# Reshaping a nanobody against the dihydrouridine synthase YjbN

A helical glutamate, flanked by leucines, isoleucines and other acidic residues, lies at the heart of this site on YjbN, a dihydrouridine synthase TIM-barrel protein from Gammaproteobacteria. All structures and binding effects here are computed, and none is measured.

Target sequence, possibly only part of the protein: MKFQNPVKKFKGDLEAKIRESAINAARSRIILSGLKPENLDPEELEIIVREEEDKIRSRIKEKGLFALAAALGLGWWI

Starting nanobody: EVQVVESGGGLVQPGGSLRLSCAASGFGNGFSRSWMAWYRQAPGNQHERVAIISPTGYTGYRDSVKGRFTISRDNAKNTGYLQMNSLKSEDTAVYYCATTRPGALLANRENLYWGQGTQVTVSS

Modelled complex:
Amino acid sequence: MKFQNPVKKFKGDLEAKIRESAINAARSRIILSGLKPENLDPEELEIIVREEEDKIRSRIKEKGLFALAAALGLGWWI
Amino acid sequence: EVQVVESGGGLVQPGGSLRLSCAASGFGNGFSRSWMAWYRQAPGNQHERVAIISPTGYTGYRDSVKGRFTISRDNAKNTGYLQMNSLKSEDTAVYYCATTRPGALLANRENLYWGQGTQVTVSS
């Protein structure tokens, strides 16, 4: 039987959601600038996505989502 | 008037180092919202982008310079830098600094301000 660390799985799922949201935010920002995301080179696009990821991480830290995770019982793993 | 001026080029032996500067003026407080990039052009070649830095300091590099070149910025001085280490003869080129209008992307080519270039020559 496969056993997966629940804290590691939760962190992986959160990172995936952050990246997905950051990609959507990056695409919106590019479109609002009057460009097509497919016309940016991959390096500039990746930097924009990383910037949006860090904005999301900062909001999570500021809004206390780590405290929310602890309140949901994940604190026994942290 | 927005101006971008490169400096720090010169002649250096292979394996040597140079630090290029990109002084921006005329942005007011807007440089901190601008991307900066270094491009280079060797004789007979098209411009190629060497390194980019976002307004908040995220960086990217062309594979051929990764690990040898470091782009940085000092928003308080409206200045960007390219530290070039372990220089090779193939790094010989005119180096250009480009900055975006505040809030624009590098892909908005009509919003780029270019310097006149600084020569880098790597020769024994």

Numbering is sequential along each chain, not by an antibody scheme. At the start, nanobody Trp35 in CDR1 rests on target Glu44, Ile47 and Ile48, and framework Arg49 forms salt bridges with target Asp41 and Glu43. CDR2 lies along the helix, while CDR3 reaches target Leu35, Leu40 and Glu44.

A script chooses the swaps, all in the nanobody. Each candidate is built from and compared with the reference, the best design so far.

## Ala107 to Ser

Problem: Would this CDR3 swap be expected to raise or lower binding?

Solution: Raise it, most likely, and the candidate becomes the reference. Serine keeps alanine's contact with target Leu40 and its backbone hydrogen bond to target Glu44. Its hydroxyl adds bonds to that glutamate and the backbone of target Asp41, which plausibly helps in this version of the loop.

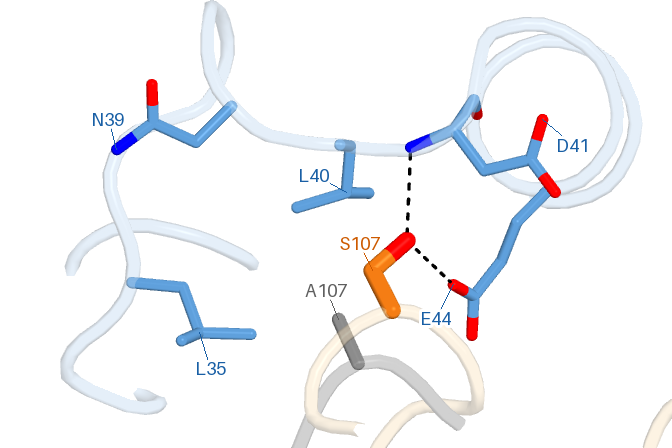
Ala107 to Ser, with the old side chain gray, the new one orange, and target residues including Leu40, Asp41 and Glu44 blue. These views use one predicted model apiece and draw its polar contacts as dashes; the description keeps to bonds found in a majority of the models.

## Ser54 to Arg, Gly60 to Pro, Tyr61 to Arg, Ser107 to Gly

Problem: Should these swaps go into affinity maturation?

Solution: No; predicted binding falls sharply. Glycine removes the hydroxyl that bonds to target Asp41 and Glu44, and proline may strain CDR2. No reliable pose emerges, so the cause stays open.

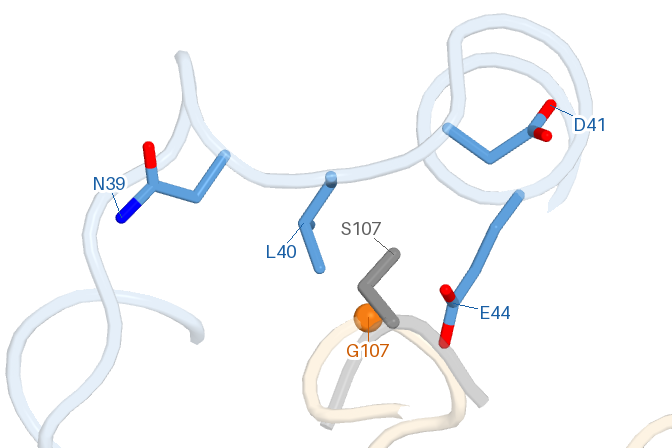
Ser107 to Gly beside target Leu40, Asp41 and Glu44.

## Arg101 to Pro, Ser107 to Ala, Asn108 to Ala, Asn111 to Asp

Problem: How do these CDR3 swaps change affinity?

Solution: They probably lower it, by prediction. In the reference, Ser107 bonds to the target and Asn108 touches target Leu35, while the other two make no lasting contact. The candidate cannot be placed reliably, so contacts cannot explain the loss.

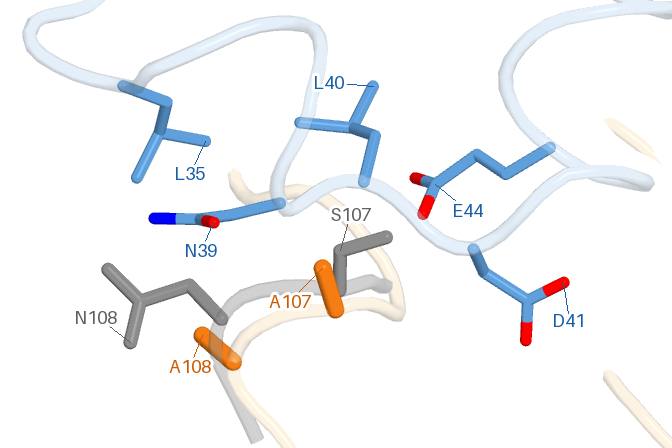
Ser107 to Ala and Asn108 to Ala near target Leu35, Asp41 and Glu44.

## Leu105 to Thr, Leu106 to Ile

Problem: Would this CDR3 pair be expected to raise or lower binding?

Solution: Raise it, most likely, and both swaps join the reference. Thr105 keeps target Leu35 but trades contact with target Leu40 and Ile48 for a hydrogen bond to target Glu44. Ile106 retains the backbone bond to that glutamate and now leans against it, while nanobody Ser107 gains a bond to target Asp41. Either swap could be responsible.

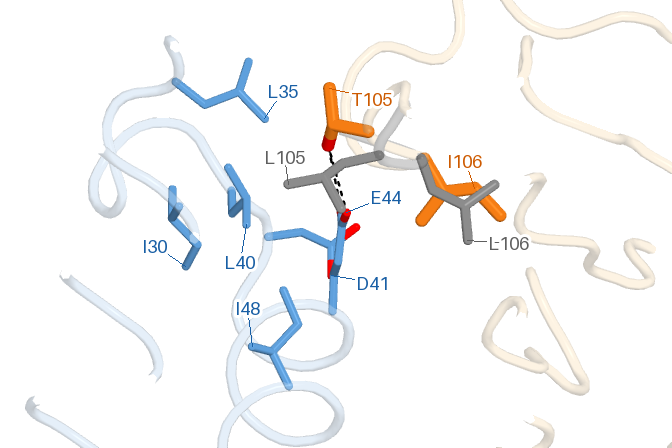
Leu105 to Thr and Leu106 to Ile among target Leu35, Leu40, Glu44 and Ile48.

## Trp35 to Tyr, Ser54 to Glu, Tyr58 to Phe, Tyr61 to Arg

Problem: Should these swaps be taken forward?

Solution: No; modelled binding is far weaker, with no dependable pose. The ring at 35 shrinks, Phe58 lacks the hydroxyl that bonds to target Asp54, and nanobody Glu54 brings negative charge toward an acidic helix. Any of these might contribute.

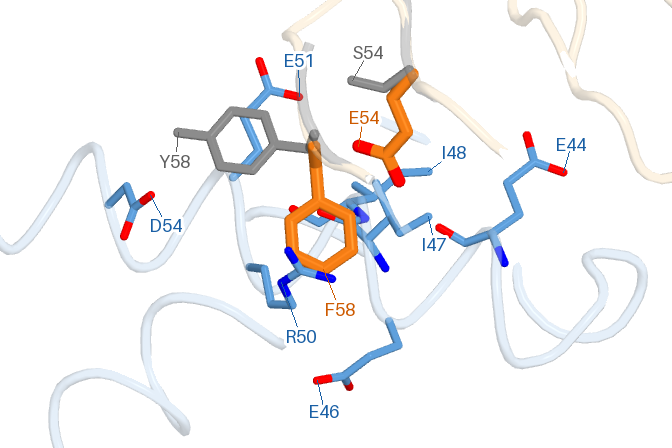
Tyr58 to Phe and Ser54 to Glu, laid onto the earlier pose near target Arg50, Glu51 and Asp54.

## Gly60 to Ala

Problem: How does this CDR2 swap change affinity?

Solution: Predicted affinity stays about level, and the reference keeps glycine. Where glycine only grazes the helix, alanine rests on target Glu43. Contact with target Ile47 passes from nanobody Ile52 to Tyr58, and nanobody Tyr61 loses its backbone bond to target Glu43, so gains and losses may cancel.

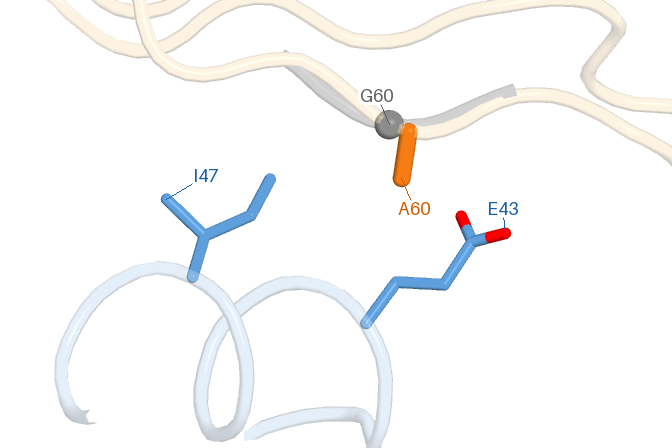
Gly60 to Ala beside target Glu43 and Ile47.

## Ile52 to Pro, Tyr58 to Asp

Problem: Would this CDR2 pair be expected to raise or lower binding?

Solution: Lower it greatly, most likely. In the reference, Ile52 covers target Glu43 and Ile47, and Tyr58 covers target Arg50, Glu51 and Asp54. The candidate has no trustworthy pose, but proline may distort the backbone and aspartate may repel the target's acids.

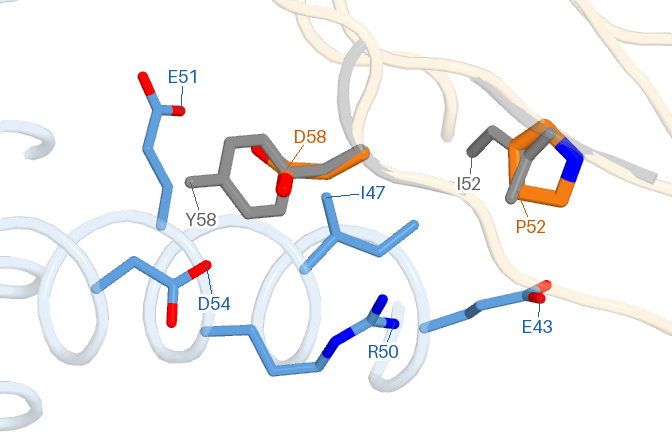
Tyr58 to Asp and Ile52 to Pro, laid onto the earlier pose near target Ile47, Glu51 and Asp54.

## Tyr58 to Gln

Problem: Does this swap belong in affinity maturation?

Solution: No; it is predicted to weaken binding. Glutamine still bonds to target Asp54 and now touches target Ile47, and nanobody Ser54 gains a bond to target Glu51. The ring's packing against target Arg50, Glu51 and Asp54 disappears, however, suggesting that hydrogen bonds cannot replace its broad surface.

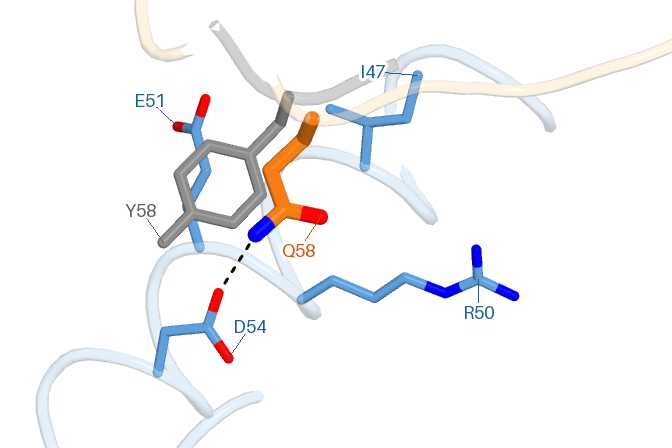
Tyr58 to Gln beside target Ile47, Arg50, Glu51 and Asp54.

## Ile52 to Tyr, Ser107 to Tyr

Problem: How do these two tyrosines change affinity?

Solution: They lower predicted affinity steeply, leaving no convincing pose. Ile52 already sits against the helix, and Ser107 nestles among target Leu40, Asp41 and Glu44. Either place may lack room for a ring.

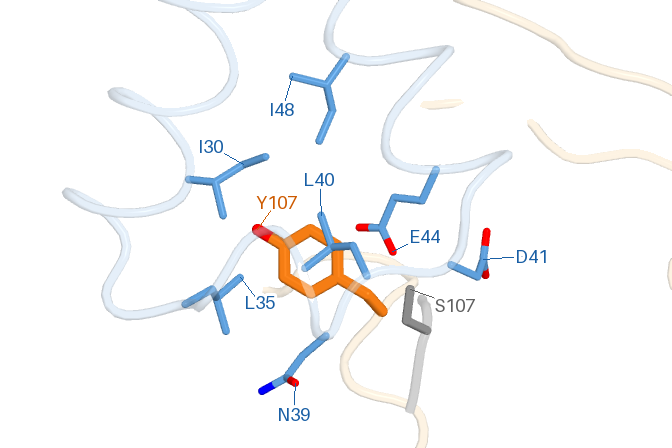
Ser107 to Tyr, laid onto the earlier pose near target Leu40, Asp41 and Glu44.

## Ile106 to Asn

Problem: Would this CDR3 swap be expected to raise or lower binding?

Solution: Lower it, most likely by a lot. Asparagine touches target Leu40 and gives up isoleucine's packing and backbone bond with target Glu44. Nanobody Thr105 switches its bond from that glutamate to target Ser33, while nanobody Arg49 and Ile52 now meet the glutamate. A hydrophobic residue at 106 may keep the interface aligned.

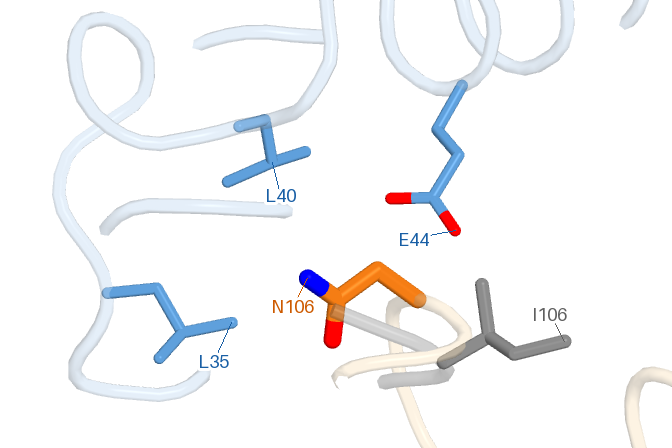
Ile106 to Asn near target Leu35, Leu40 and Glu44, with the old binder laid onto the new pose.

## Ser107 to Ala

Problem: Should this reversal go into affinity maturation?

Solution: It is optional; predicted binding seems unaffected, and serine stays. Alanine still touches target Leu40 and Asp41 but loses the hydrogen bonds. New contacts, from Thr105 to target Leu40 and from Ile106 to target Asp41, may compensate, so serine's value appears to depend on its neighbors.

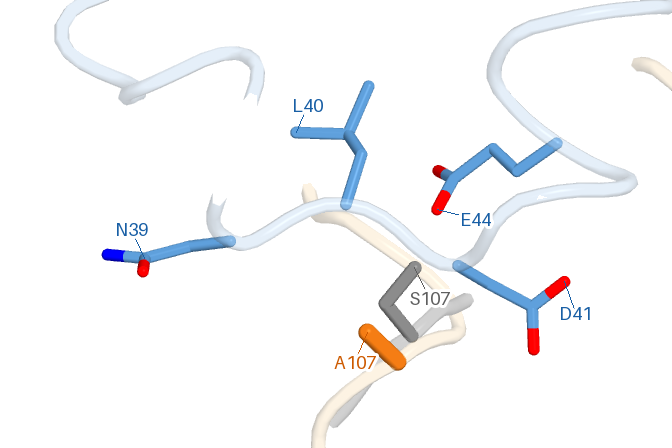
Ser107 to Ala beside target Leu40, Asp41 and Glu44.

## Thr56 to Ser, Gly60 to Asn, Thr100 to Ser, Ala104 to Gly

Problem: How do these swaps change affinity?

Solution: They are predicted to raise it, and all four enter the reference. In CDR2, Asn60 settles against target Glu43 and Ile47, Ser56 keeps the bond to target Glu51, and Ser54 adds another. Nanobody Tyr58 gains target Ile47, while Tyr61 loses its backbone bond. In CDR3, Ser100 makes no lasting contact and Gly104 only brushes target Glu44. Fuller coverage of the helix may help, but no single swap can be credited.

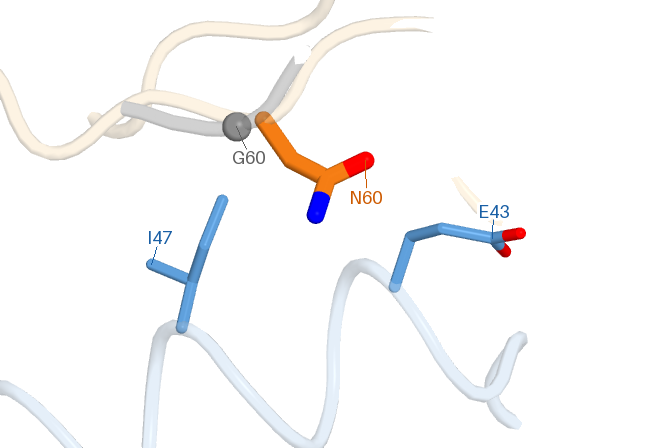
Gly60 to Asn beside target Glu43 and Ile47.

## Thr59 to Ser, Asn60 to His, Thr105 to Tyr, Ile106 to Lys

Problem: Would these swaps be expected to raise or lower binding?

Solution: Lower it sharply, most likely. Ser59 and His60 preserve the old contacts. Tyr105 adds packing but loses the hydrogen bond to target Glu44, and Lys106 keeps only its backbone bond there, forming no salt bridge. Nanobody Ile52 also leaves target Glu43 and Ile47, so several losses may combine.

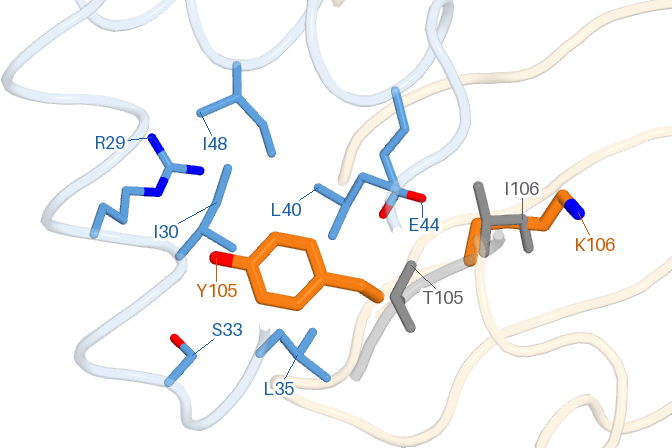
Thr105 to Tyr and Ile106 to Lys near target Leu35, Glu44 and Ile48.

## Trp35 to Arg, Tyr58 to Ile, Thr105 to Phe, Ser107 to Phe

Problem: Should this set be taken forward?

Solution: No; computed binding is much poorer. The swaps remove two rings that cover the helix and two hydroxyls that bond to target Glu44. Without a credible pose, their effects remain guesswork.

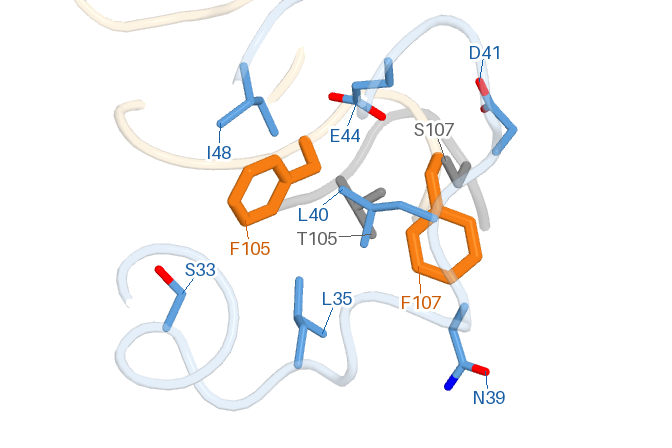
Ser107 to Phe and Thr105 to Phe near target Leu35, Leu40 and Glu44.

## Tyr58 to Leu, Ser107 to Ala

Problem: How does this pair change affinity?

Solution: It is expected to lower it greatly. Leu58 keeps most of tyrosine's packing but loses target Asp54, and Ala107 loses the bonds to target Asp41 and Glu44. Nanobody Ile52 and Asn60 also slip off target Ile47. Alanine alone is neutral in an earlier reference, which points toward leucine or the combination.

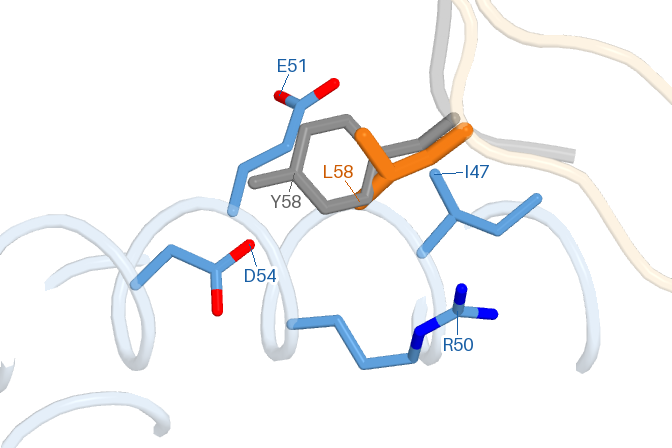
Tyr58 to Leu beside target Ile47, Arg50, Glu51 and Asp54.

## Trp35 to Asn

Problem: Would this CDR1 swap be expected to raise or lower binding?

Solution: Lower it severely, most likely, and no reliable pose remains. Tryptophan spans target Glu44, Ile47 and Ile48, a largely hydrophobic patch that a small polar amide probably cannot cover.

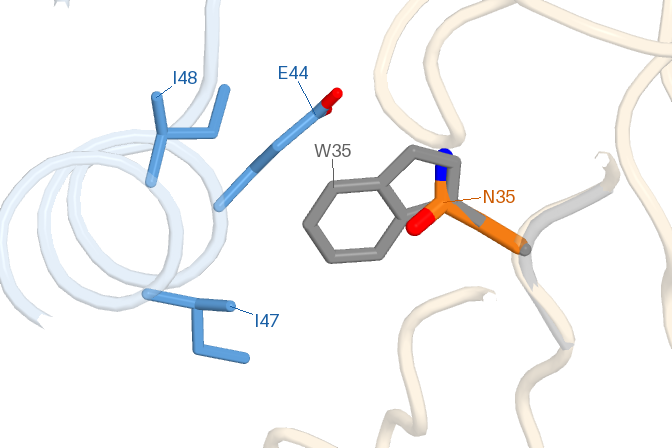
Trp35 to Asn, laid onto the earlier pose beside target Glu44, Ile47 and Ile48.

## Asn60 to Tyr, Thr105 to Val

Problem: Should this pair go into affinity maturation?

Solution: No; it seems to undermine predicted binding. Tyr60 adds contact with target Glu46, but Tyr58 loses target Ile47. Val105, shaped like threonine without the hydroxyl, leaves target Leu35 and touches target Glu44 without bonding to it. The missing bond may matter, though neither swap is tested alone.

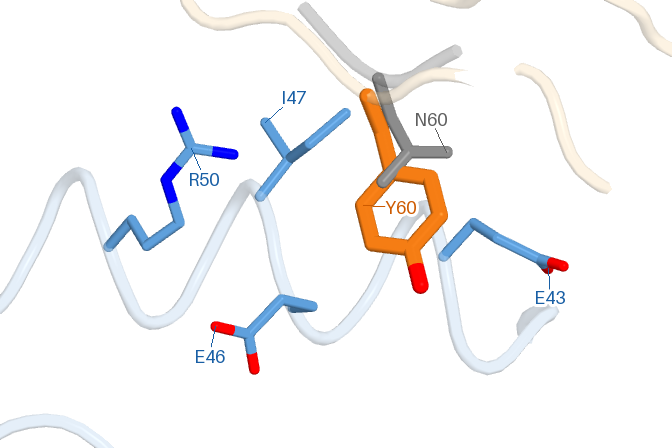
Asn60 to Tyr beside target Glu43, Glu46 and Ile47.

## What this target wants from a binder

The best design carries Thr56 to Ser, Gly60 to Asn, Thr100 to Ser, Ala104 to Gly, Leu105 to Thr, Leu106 to Ile and Ala107 to Ser. Its predicted binding is far better than the starting nanobody's, with moderate confidence in the interface.

Its sequence: EVQVVESGGGLVQPGGSLRLSCAASGFGNGFSRSWMAWYRQAPGNQHERVAIISPSGYTNYRDSVKGRFTISRDNAKNTGYLQMNSLKSEDTAVYYCATSRPGGTISNRENLYWGQGTQVTVSS

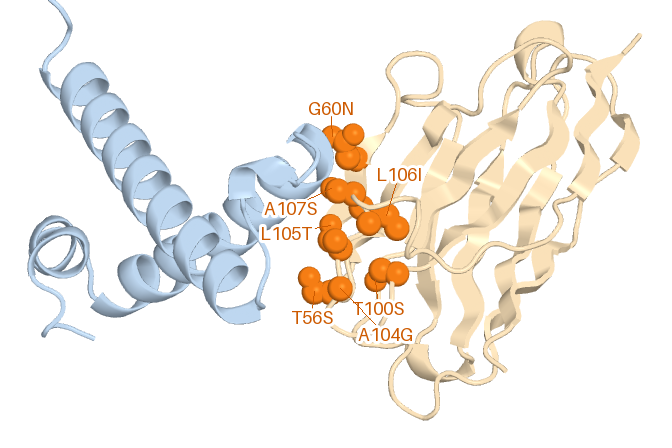
The whole final complex, with the target pale blue, the nanobody pale orange and side chains that differ from the start as orange spheres.

Along the helix, the predictions favor keeping two broad aromatic residues: Trp35 over target Ile47 and Ile48, and Tyr58 across target Arg50 and Glu51, with its hydroxyl reaching target Asp54. In the best design, nanobody Ile52 and Asn60 add packing, Ser54 and Ser56 bond to target Glu51, and Arg49, never varied, pairs with target Asp41 and Glu43.

Around target Glu44, they favor small hydroxyl side chains at nanobody positions 105 and 107, flanking a hydrophobic isoleucine at 106, although alanine can serve at 107. They disfavor replacing either aromatic residue or making 106 polar. Candidates with new prolines, added charges, or rings at 105 or 107 also fare poorly, though those swaps appear only alongside others.